# Mutating a helical minibinder against WtpC

The site on the molybdate/tungstate import ATP-binding protein WtpC, from a Nitrososphaerota archaeon, poses a problem of mixed chemistry. Phenylalanines and leucines offer a greasy surface, but histidines, lysines and exposed backbone lie among them. A binder has to cover the nonpolar patches without leaving polar groups buried and unpaired.

Target sequence, possibly a single domain of the protein: MEKGEFYVIMGPSGSGKTTLLKCIAGLLTPEAGKIVLDGVDITDVPPHKRNTSLIFQDYALFPHMTVGENVEFGLKLKKMDKDTIKSEVKHTLGVIGLAGFEDRMPRELSGGEKQRVAVARSLVLKPKLLLYDEPLANLDYRLQRKMEEELKSIHEEFGLTSVYITHNQEQALSLGDRLMVINKGMIEQVGNTDEIYLGPANVFTARFLGEINILNGKVAGKEGEFVRVVTEEGSFLGRGHGTFETNAQVFYCVRPEKLRVGATPPKENSTSAKVVTTIYRGTEAEVILAFNHETRVKYIAYDVTPGTFKEHEALNIHWRPEDAVVLSEVSKVKDIDIDKLIYGS

Starting binder, 92 residues: DWEEVFEILEENVERLFEYYLEEAKIGDPEEVFETFKRQFKNMTIMVEIVERDDSEDEEDFEKFKKEMKKKMKKLKKKYEKFKEKLEEMEEQ

A model of the two together, with the target as the first chain:
């Protein structure tokens, strides 16, 4: 982990996210591997010597304590004198924009104020690493979006190093500088957030991070840096991971937002498909297209009105080879239900 | 040291429990107790994580965990008696 970065650990429920967080905090001992913080192996260091702090789900302020008492709680455990504690609490509350709030009760606070107090309760301890255990899970969508913005602001303003656990791909893409996607205790992929979104290493990761069109096909060969894949829907170029043998069974993947409609530019993939339906969402429309074999793909159209695309209308769709990914691996996890992963979204 | 830390935690756990007893008079007693359990666990975790200069002692850590389990069991019994008293009051 690197200082000042926002790390996101994501995956489905029961994938081992919370277990991993507890191992980082020292509350559990990992069965294998090691934990390195700032270049130091802390795997065998007890929790109270790791200099981490944990922000609980829903921020979970202690309701019987004032704001000041919540913030000072950890300092009292360190046996600091009362004058030092008062000074540190006052300073920390001032830094987060809540100067003078020491005597208020949690019930008197807005959601944003509670969030800032929870962060202050951790920050006052001056941790090397701030750990978030699904902190937004029980909030409604609008409040989640507002709190995501605030968490980003606090992280950047104070130069924090953070680890954030979520099962929500929107939070992962919005908050994370780096992602770790886990599934049933296995790491599916790890890396920079945008690199994983644009270049997933397997079908599980591709599907988990957002909507994606997936076509079954066979490798026909290599053309420069691209792999040619023959599908029932056409013959297309895409980026491959590693070496593929001719006739290898693969998944050809392209996200709906990468498709374009109209005349095909040079060196792009293209095919014809018919409109099945349009789902208008205001700034964009989701267009469901069918090929002659009734395979369906999704295309995202921007700045269109209802009625722009008519049912059964034939469209020429095109996309760049670098925007498609050719994958042979479904998941790091063996025995996964491929049909459910691909079709049961 | 460890014994002082435990006393600080125990005092705050008792205050937390009393707060939730009052909440149980207004809300759903089952939901209130589940919230108390989460807060108790959170407070315990904060004690485990806070950086201290005390020498490392695995025996003290295991003793701490054992005492916290005993405390939760005791508080659960107190809460069940409190729920029974609330039910008697409603019959009046």
């Amino acid at each position: 982990m690197e200082k000042g970065e926002f790390y996101v650990i994501m995956g489905p429920s029961g994938s081992g996210k919370t277990t991993l967080l507890k191992c980082i905090a020292g509350l559990l001992t990992p069965e294998a591997g090691k934990i390195v913080l700032d270049g130091v192996d802390i795997t065998d260091v007890p929790p109270h010597k790791r200099n981490t702090s944990l922000i609980f789900q829903d921020y979970a302020l202690f309701p019987h304590m004032t704001v000041g008492e919540n913030v000072e709680f950890g300092l009292k455990l360190k046996k600091m004198d009362k004058d030092t504690i008062k000074s540190e609490v006052k300073h920390t509350l001032g830094v987060i924009g809540l100067a003078g709030f020491e005597d208020r009760m949690p019930r008197e606070l807005s959601g944003g104020e509670k969030q800032r107090v929870a962060v202050a309760r951790s920050l006052v301890l001056k941790p090397k690493l701030l750990l978030y255990d699904e902190p937004l899970a029980n909030l409604d969508y609008r409040l989640q979006r507002k709190m995501e913005e605030e968490l980003k602001s606090i992280h950047e303003e104070f130069g924090l190093t953070s680890v954030y656990i979520t099962h929500n791909q929107e939070q992962a893409l919005s908050l994370g500088d780096r992602l770790m996607v886990i599934n049933k205790g296995m790491i599916e992929q790890v890396g920079n957030t945008d690199e994983i979104y644009l270049g997933p290493a397997n079908v599980f990761t591709a599907r988990f991070l957002g909507e994606i069109n997936i076509l079954n096909g066979k490798v026909a060969g290599k053309e420069g840096e691209f792999v040619r894949v023959v599908t029932e829907e056409g013959s297309f170029l895409g980026r491959g991971h590693g070496t593929f043998e001719t006739n290898a069974q693969v998944f050809y993947c392209v996200r709906p937002e990468k498709l374009r409609v109209g005349a095909t530019p040079p060196k792009e993939n293209s095919t014809s498909a018919k409109v099945v339906t349009t789902i208008y969402r205001g700034t964009e429309a989701e267009v469901i297209l069918a090929f002659n074999h009734e395979t369906r793909v999704k295309y995202i159209a921007y700045d269109v009105t209802p009625g722009t695309f008519k049912e059964h209308e034939a469209l020429n769709i095109h996309w760049r080879p670098e925007d498609a990914v050719v994958l042979s691996e479904v998941s790091k996890v063996k025995d996964i239900d491929i049909d459910k992963l691909i079709y049961g979204s | 040291d460890w014994e002082e830390v435990f006393e600080i935690l125990e005092e705050n756990v008792e205050r937390l429990f009393e707060y939730y007893l009052e909440e149980a008079k207004i809300g759903d007693p089952e939901e209130v107790f589940e919230t108390f359990k989460r807060q108790f666990k959170n407070m315990t975790i904060m004690v485990e994580i806070v950086e201290r200069d005390d020498s490392e002692d695995e025996e003290d850590f295991e003793k701490f965990k054992k005492e916290m389990k005993k405390k939760m069991k005791k508080l659960k019994k107190k809460y069940e008696k409190f729920k029974e008293k609330l039910e008697e009051m409603e019959e009046q």

Structures and outcomes alike are computed, with each effect judged by comparing predicted interfaces, and nothing is measured. Every candidate mutates the running best, initially the starting binder, and is compared with it.

## N42M

N42M is predicted to leave the stability of the complex about the same. In the binder's second helix, asparagine and methionine both rest against target F56, so the greasier side chain finds no new partner. A salt bridge appears elsewhere, between binder D54 and target K79, without evident benefit. N42 stays.

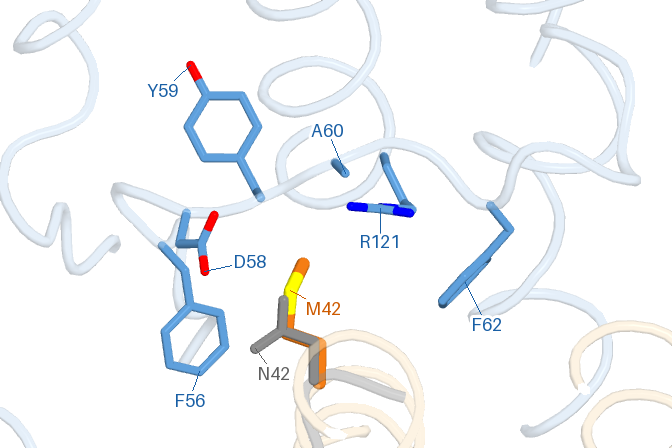
N42M beside target F56, F62 and R121, with the old side chain gray, the new one orange and target residues blue. These views use one predicted model apiece and draw its polar contacts as dashes; the text counts only contacts that most of the models share.

## E48M

The predicted stability hardly moves with E48M. Binder E48, also in helix 2, lies against target L27 and makes a backbone-to-backbone hydrogen bond with target H48. Methionine might seem a natural neighbor for leucine, yet it holds no steady contact. The old contacts appear dispensable, and the mutation is not kept.

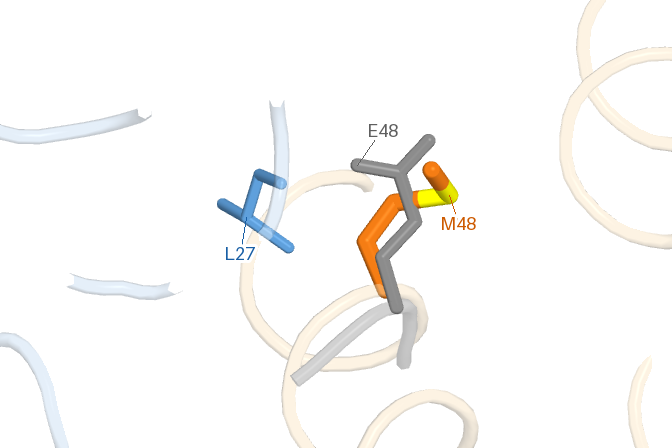
E48M with target L27.

## M46W

M46W is predicted to destabilize the complex. Binder M46 reaches from helix 2 into a cluster of target F56, F62, F73 and R121. Tryptophan gains L125 but gives up F62, while binder N12 and V50 lose contact with target F73 and G74, respectively. The rigid indole probably fits this cluster less well than a flexible methionine, which is retained.

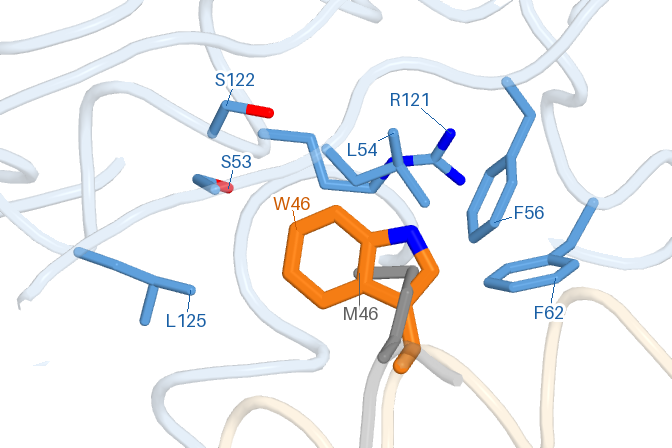
M46W among target F56, F62, R121 and L125.

## I8L

The prediction for I8L is a less stable complex. Isoleucine in the binder's first helix sits against target L77, and leucine touches both L77 and K76. The added contact does not explain the setback, though the different branching may matter. I8 remains.

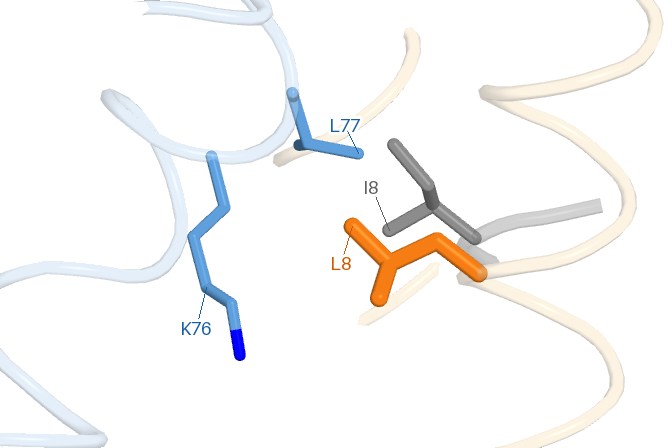
I8L next to target K76 and L77.

## Y19K

Y19K is also predicted to destabilize the complex. The helix 1 tyrosine lies against target P63 and H64, loop residues whose rings suit an aromatic partner. With lysine, the binder's placement is too uncertain to describe new contacts. Loss of the ring is a plausible cause, and the mutation is dropped.

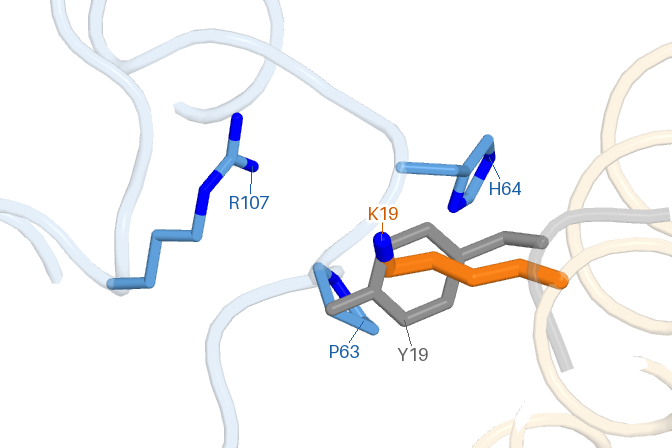
Y19K near target P63, H64 and R107.

## E51T

With E51T, the complex is predicted to be about as stable as before. Binder E51, in helix 2, only grazes target H48, N51 and K78, and threonine just brushes H48 and L77. Binder I49 and R52 gain hydrogen bonds involving the backbone, while N12 and V50 each lose a packing contact. These shifts may cancel, and the running best is unchanged.

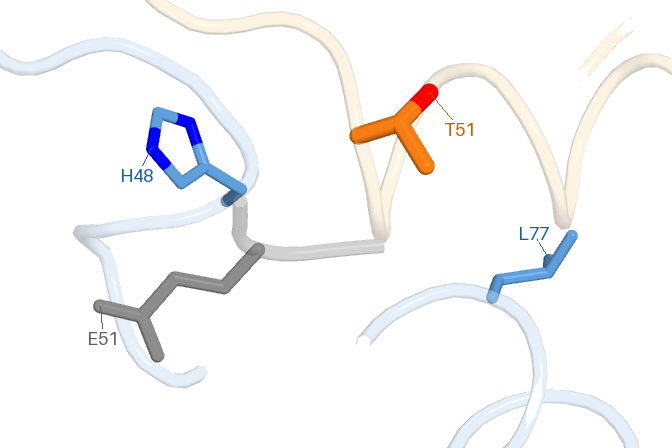
E51T near target H48 and L77, with the old binder laid onto the new pose.

## N42I+E56Y

Together, N42I+E56Y are predicted to destabilize the complex severely. Beforehand, binder N42 touches target F56, and binder E56, in the loop after helix 2, touches target P46. The double mutant yields no reliable binding geometry. Branched isoleucine could crowd the interface, or tyrosine could disturb the loop, but neither is tested alone. Both are discarded.

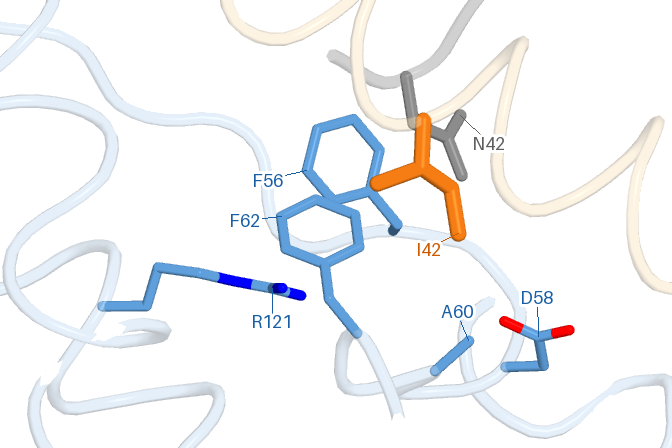
N42I, one mutation of the pair, near target F56, F62 and R121.

## V47I

V47I makes no appreciable difference to predicted stability. The helix 2 valine contacts target L77, and isoleucine's extra carbon extends to F73 as well. Binder N12 meanwhile loses its contact with F73, so coverage of that ring may simply change hands. V47 is kept.

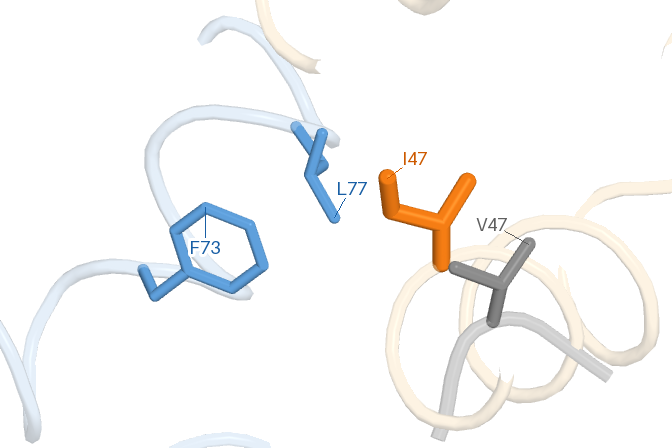
V47I against target F73 and L77.

## I45L

I45L is predicted to neither stabilize nor destabilize the complex. This helix 2 position trades target F56 for target L54, one hydrophobic partner for another. Elsewhere, binder R52 gains a hydrogen bond to the backbone of target P47, and binder E4 loses its salt bridge to target K79. The exchanges appear even, and the starting binder remains the running best.

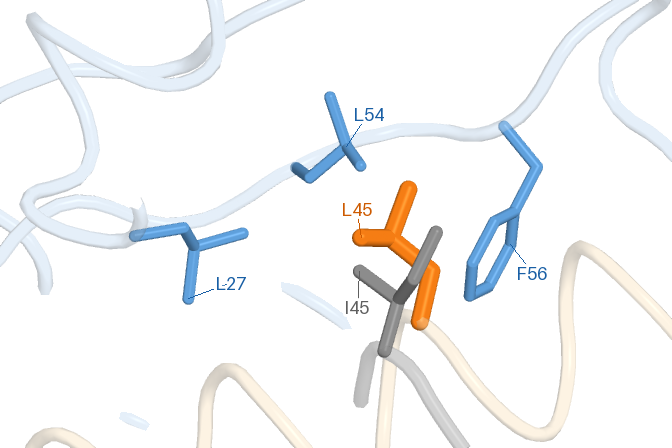
I45L with target L27, L54 and F56.

## M43L+D54E

M43L+D54E is predicted to stabilize the complex. Both mutations lie in helix 2. Leucine keeps methionine's contacts with target F62 and F73, perhaps filling the space with less flexibility to lose. Binder D54 only skims target H48 and K49, whereas the longer glutamate settles against target K78, a complementary charge.

Binder I8 also gains target F73 as N12 loses it, and binder V50 lets go of target K78. Neither mutation can be credited alone, and both enter the new running best.

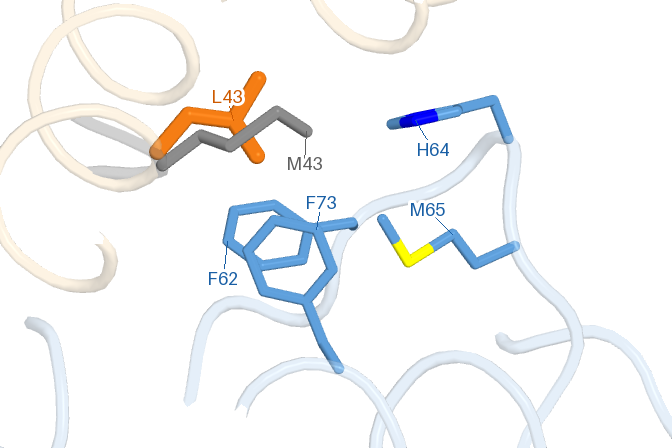
M43L, one mutation of the pair, among target F62, M65 and F73.

## E51V

A further gain in stability is predicted for E51V. In this background, neither glutamate nor valine at binder position 51 holds a steady contact with the target, so contacts do not account for the result. Removing the charge is not an obvious explanation either, since threonine was neutral in the earlier background. E51V is carried forward.

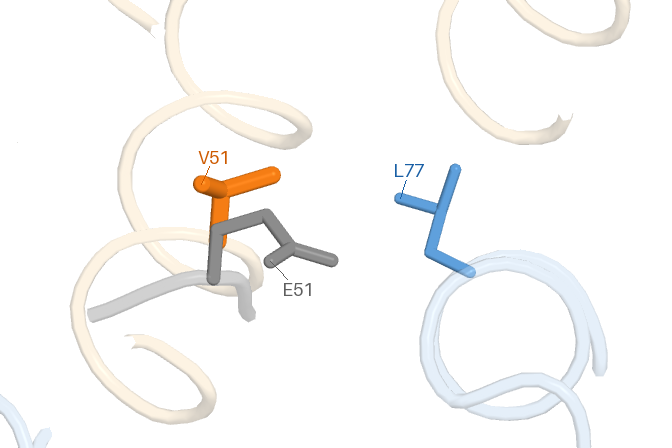
E51V in the vicinity of target L77.

## Y19A

Y19A is predicted to destabilize the complex sharply. Where tyrosine covers target P63 and H64, alanine scarcely reaches H64, and binder Q39 also loses its contact with P63. With both a long charged side chain and a small nonpolar one faring poorly, the likely requirement is a broad ring against this loop. Y19 stays.

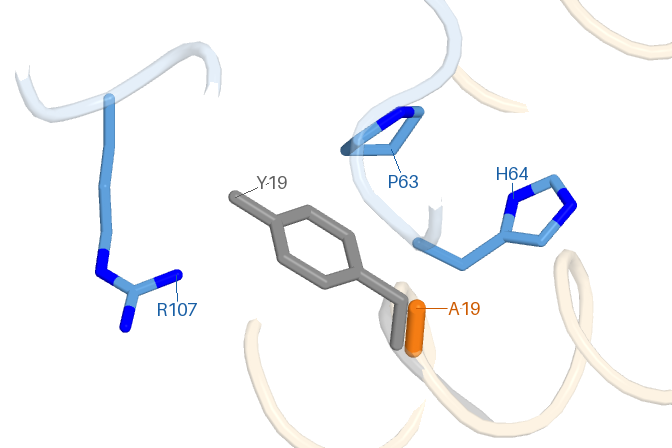
Y19A near target P63, H64 and R107.

## R15K

Predicted stability holds roughly level with R15K. In helix 1, arginine lies along target H64 and donates a hydrogen bond to its backbone. Lysine preserves the packing and the positive charge but not the hydrogen bond, and binder Q39 slips off target P63. That bond seems to add little, and the mutation is not adopted.

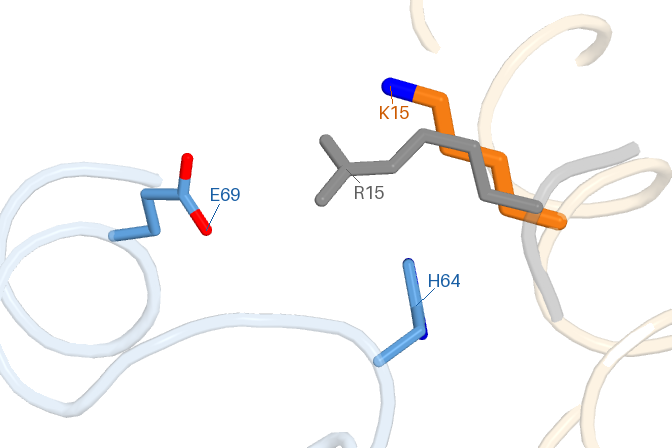
R15K beside target H64 and E69.

## D1I+Y20A

A large destabilization of the complex is predicted for D1I+Y20A. At the binder's N-terminus, D1 makes a backbone hydrogen bond with target K79, which isoleucine merely brushes. In helix 1, Y20 rests on target P63, while alanine has no lasting contact. Uncovering P63 would echo the results at position 19, but the two effects cannot be separated. Neither mutation is kept.

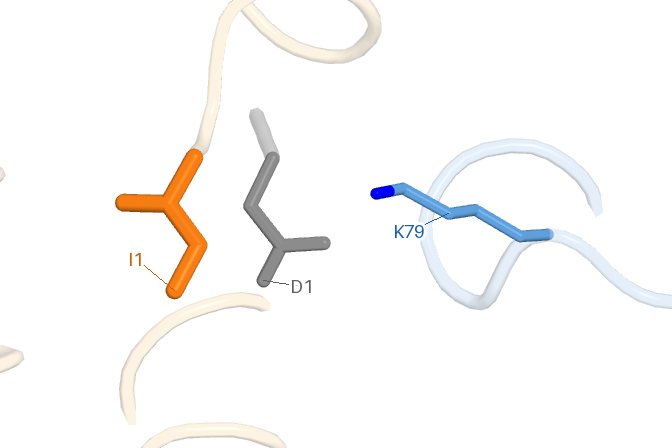
D1I, one mutation of the pair, near target K79.

## D53N

D53N is predicted to stabilize the complex. Binder D53, in helix 2, makes only glancing contact with target P47, H48, N51 and T52. Asparagine packs against N51 and hydrogen-bonds to the backbone of T52. Its amide is nearly the same size as the carboxylate, but it can donate a hydrogen bond and is cheaper to remove from water, which probably suits this polar edge. The mutation joins the running best.

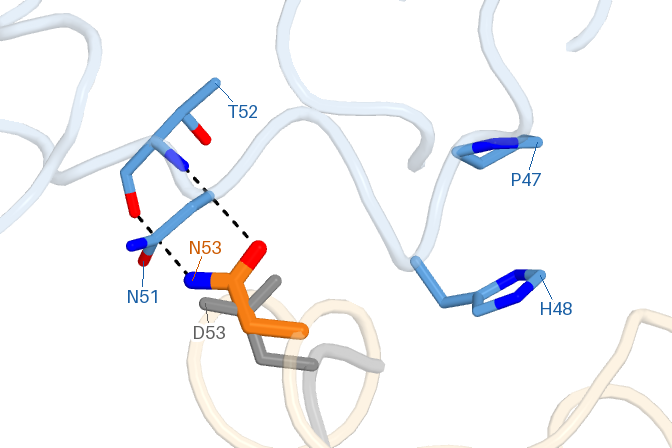
D53N with target P47, H48, N51 and T52.

## The resulting design

The overall best carries M43L+E51V+D53N+D54E. It is predicted to form a far more stable complex than the starting binder, and its interface is modelled with confidence.

Final binder: DWEEVFEILEENVERLFEYYLEEAKIGDPEEVFETFKRQFKNLTIMVEIVVRNESEDEEDFEKFKKEMKKKMKKLKKKYEKFKEKLEEMEEQ

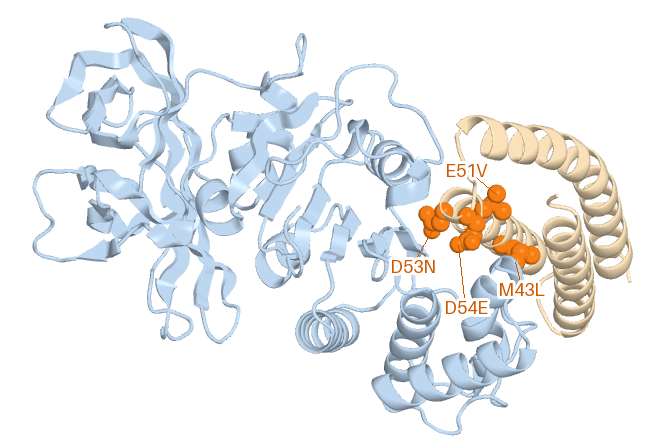
The whole final complex, with the target pale blue, the binder pale orange and the side chains that differ from the start as orange spheres.

## What this target wants

The predictions favor a closely fitted aliphatic face on binder helix 2. L43 and M46 meet the target's F56, F62 and F73 cluster, with I45 alongside on F56. Binder I49 covers target L27 and L54, while V47 and V50 cover target L77. Conservative swaps at binder positions 45 and 47 are tolerated but bring no gain.

On binder helix 1, the predictions favor isoleucine at 8, against target F73, K76 and L77, and tyrosine at 19, over target P63 and H64. Y20 is prudent to keep, although its role is not isolated. Position 15 accepts arginine or lysine.

At the end of helix 2, the favored choices are a neutral amide at 53 for the backbone of target T52 and, for unclear reasons, valine at 51. Glutamate at 54 forms a salt bridge with target K78 in the final model, though it is tested only together with L43.

The predictions argue against tryptophan at binder position 46, leucine at 8, loss of the ring at 19, and the pairs N42I+E56Y and D1I+Y20A. Added hydrophobicity alone is no reliable route here, since methionine at 42 or 48 brings no predicted benefit.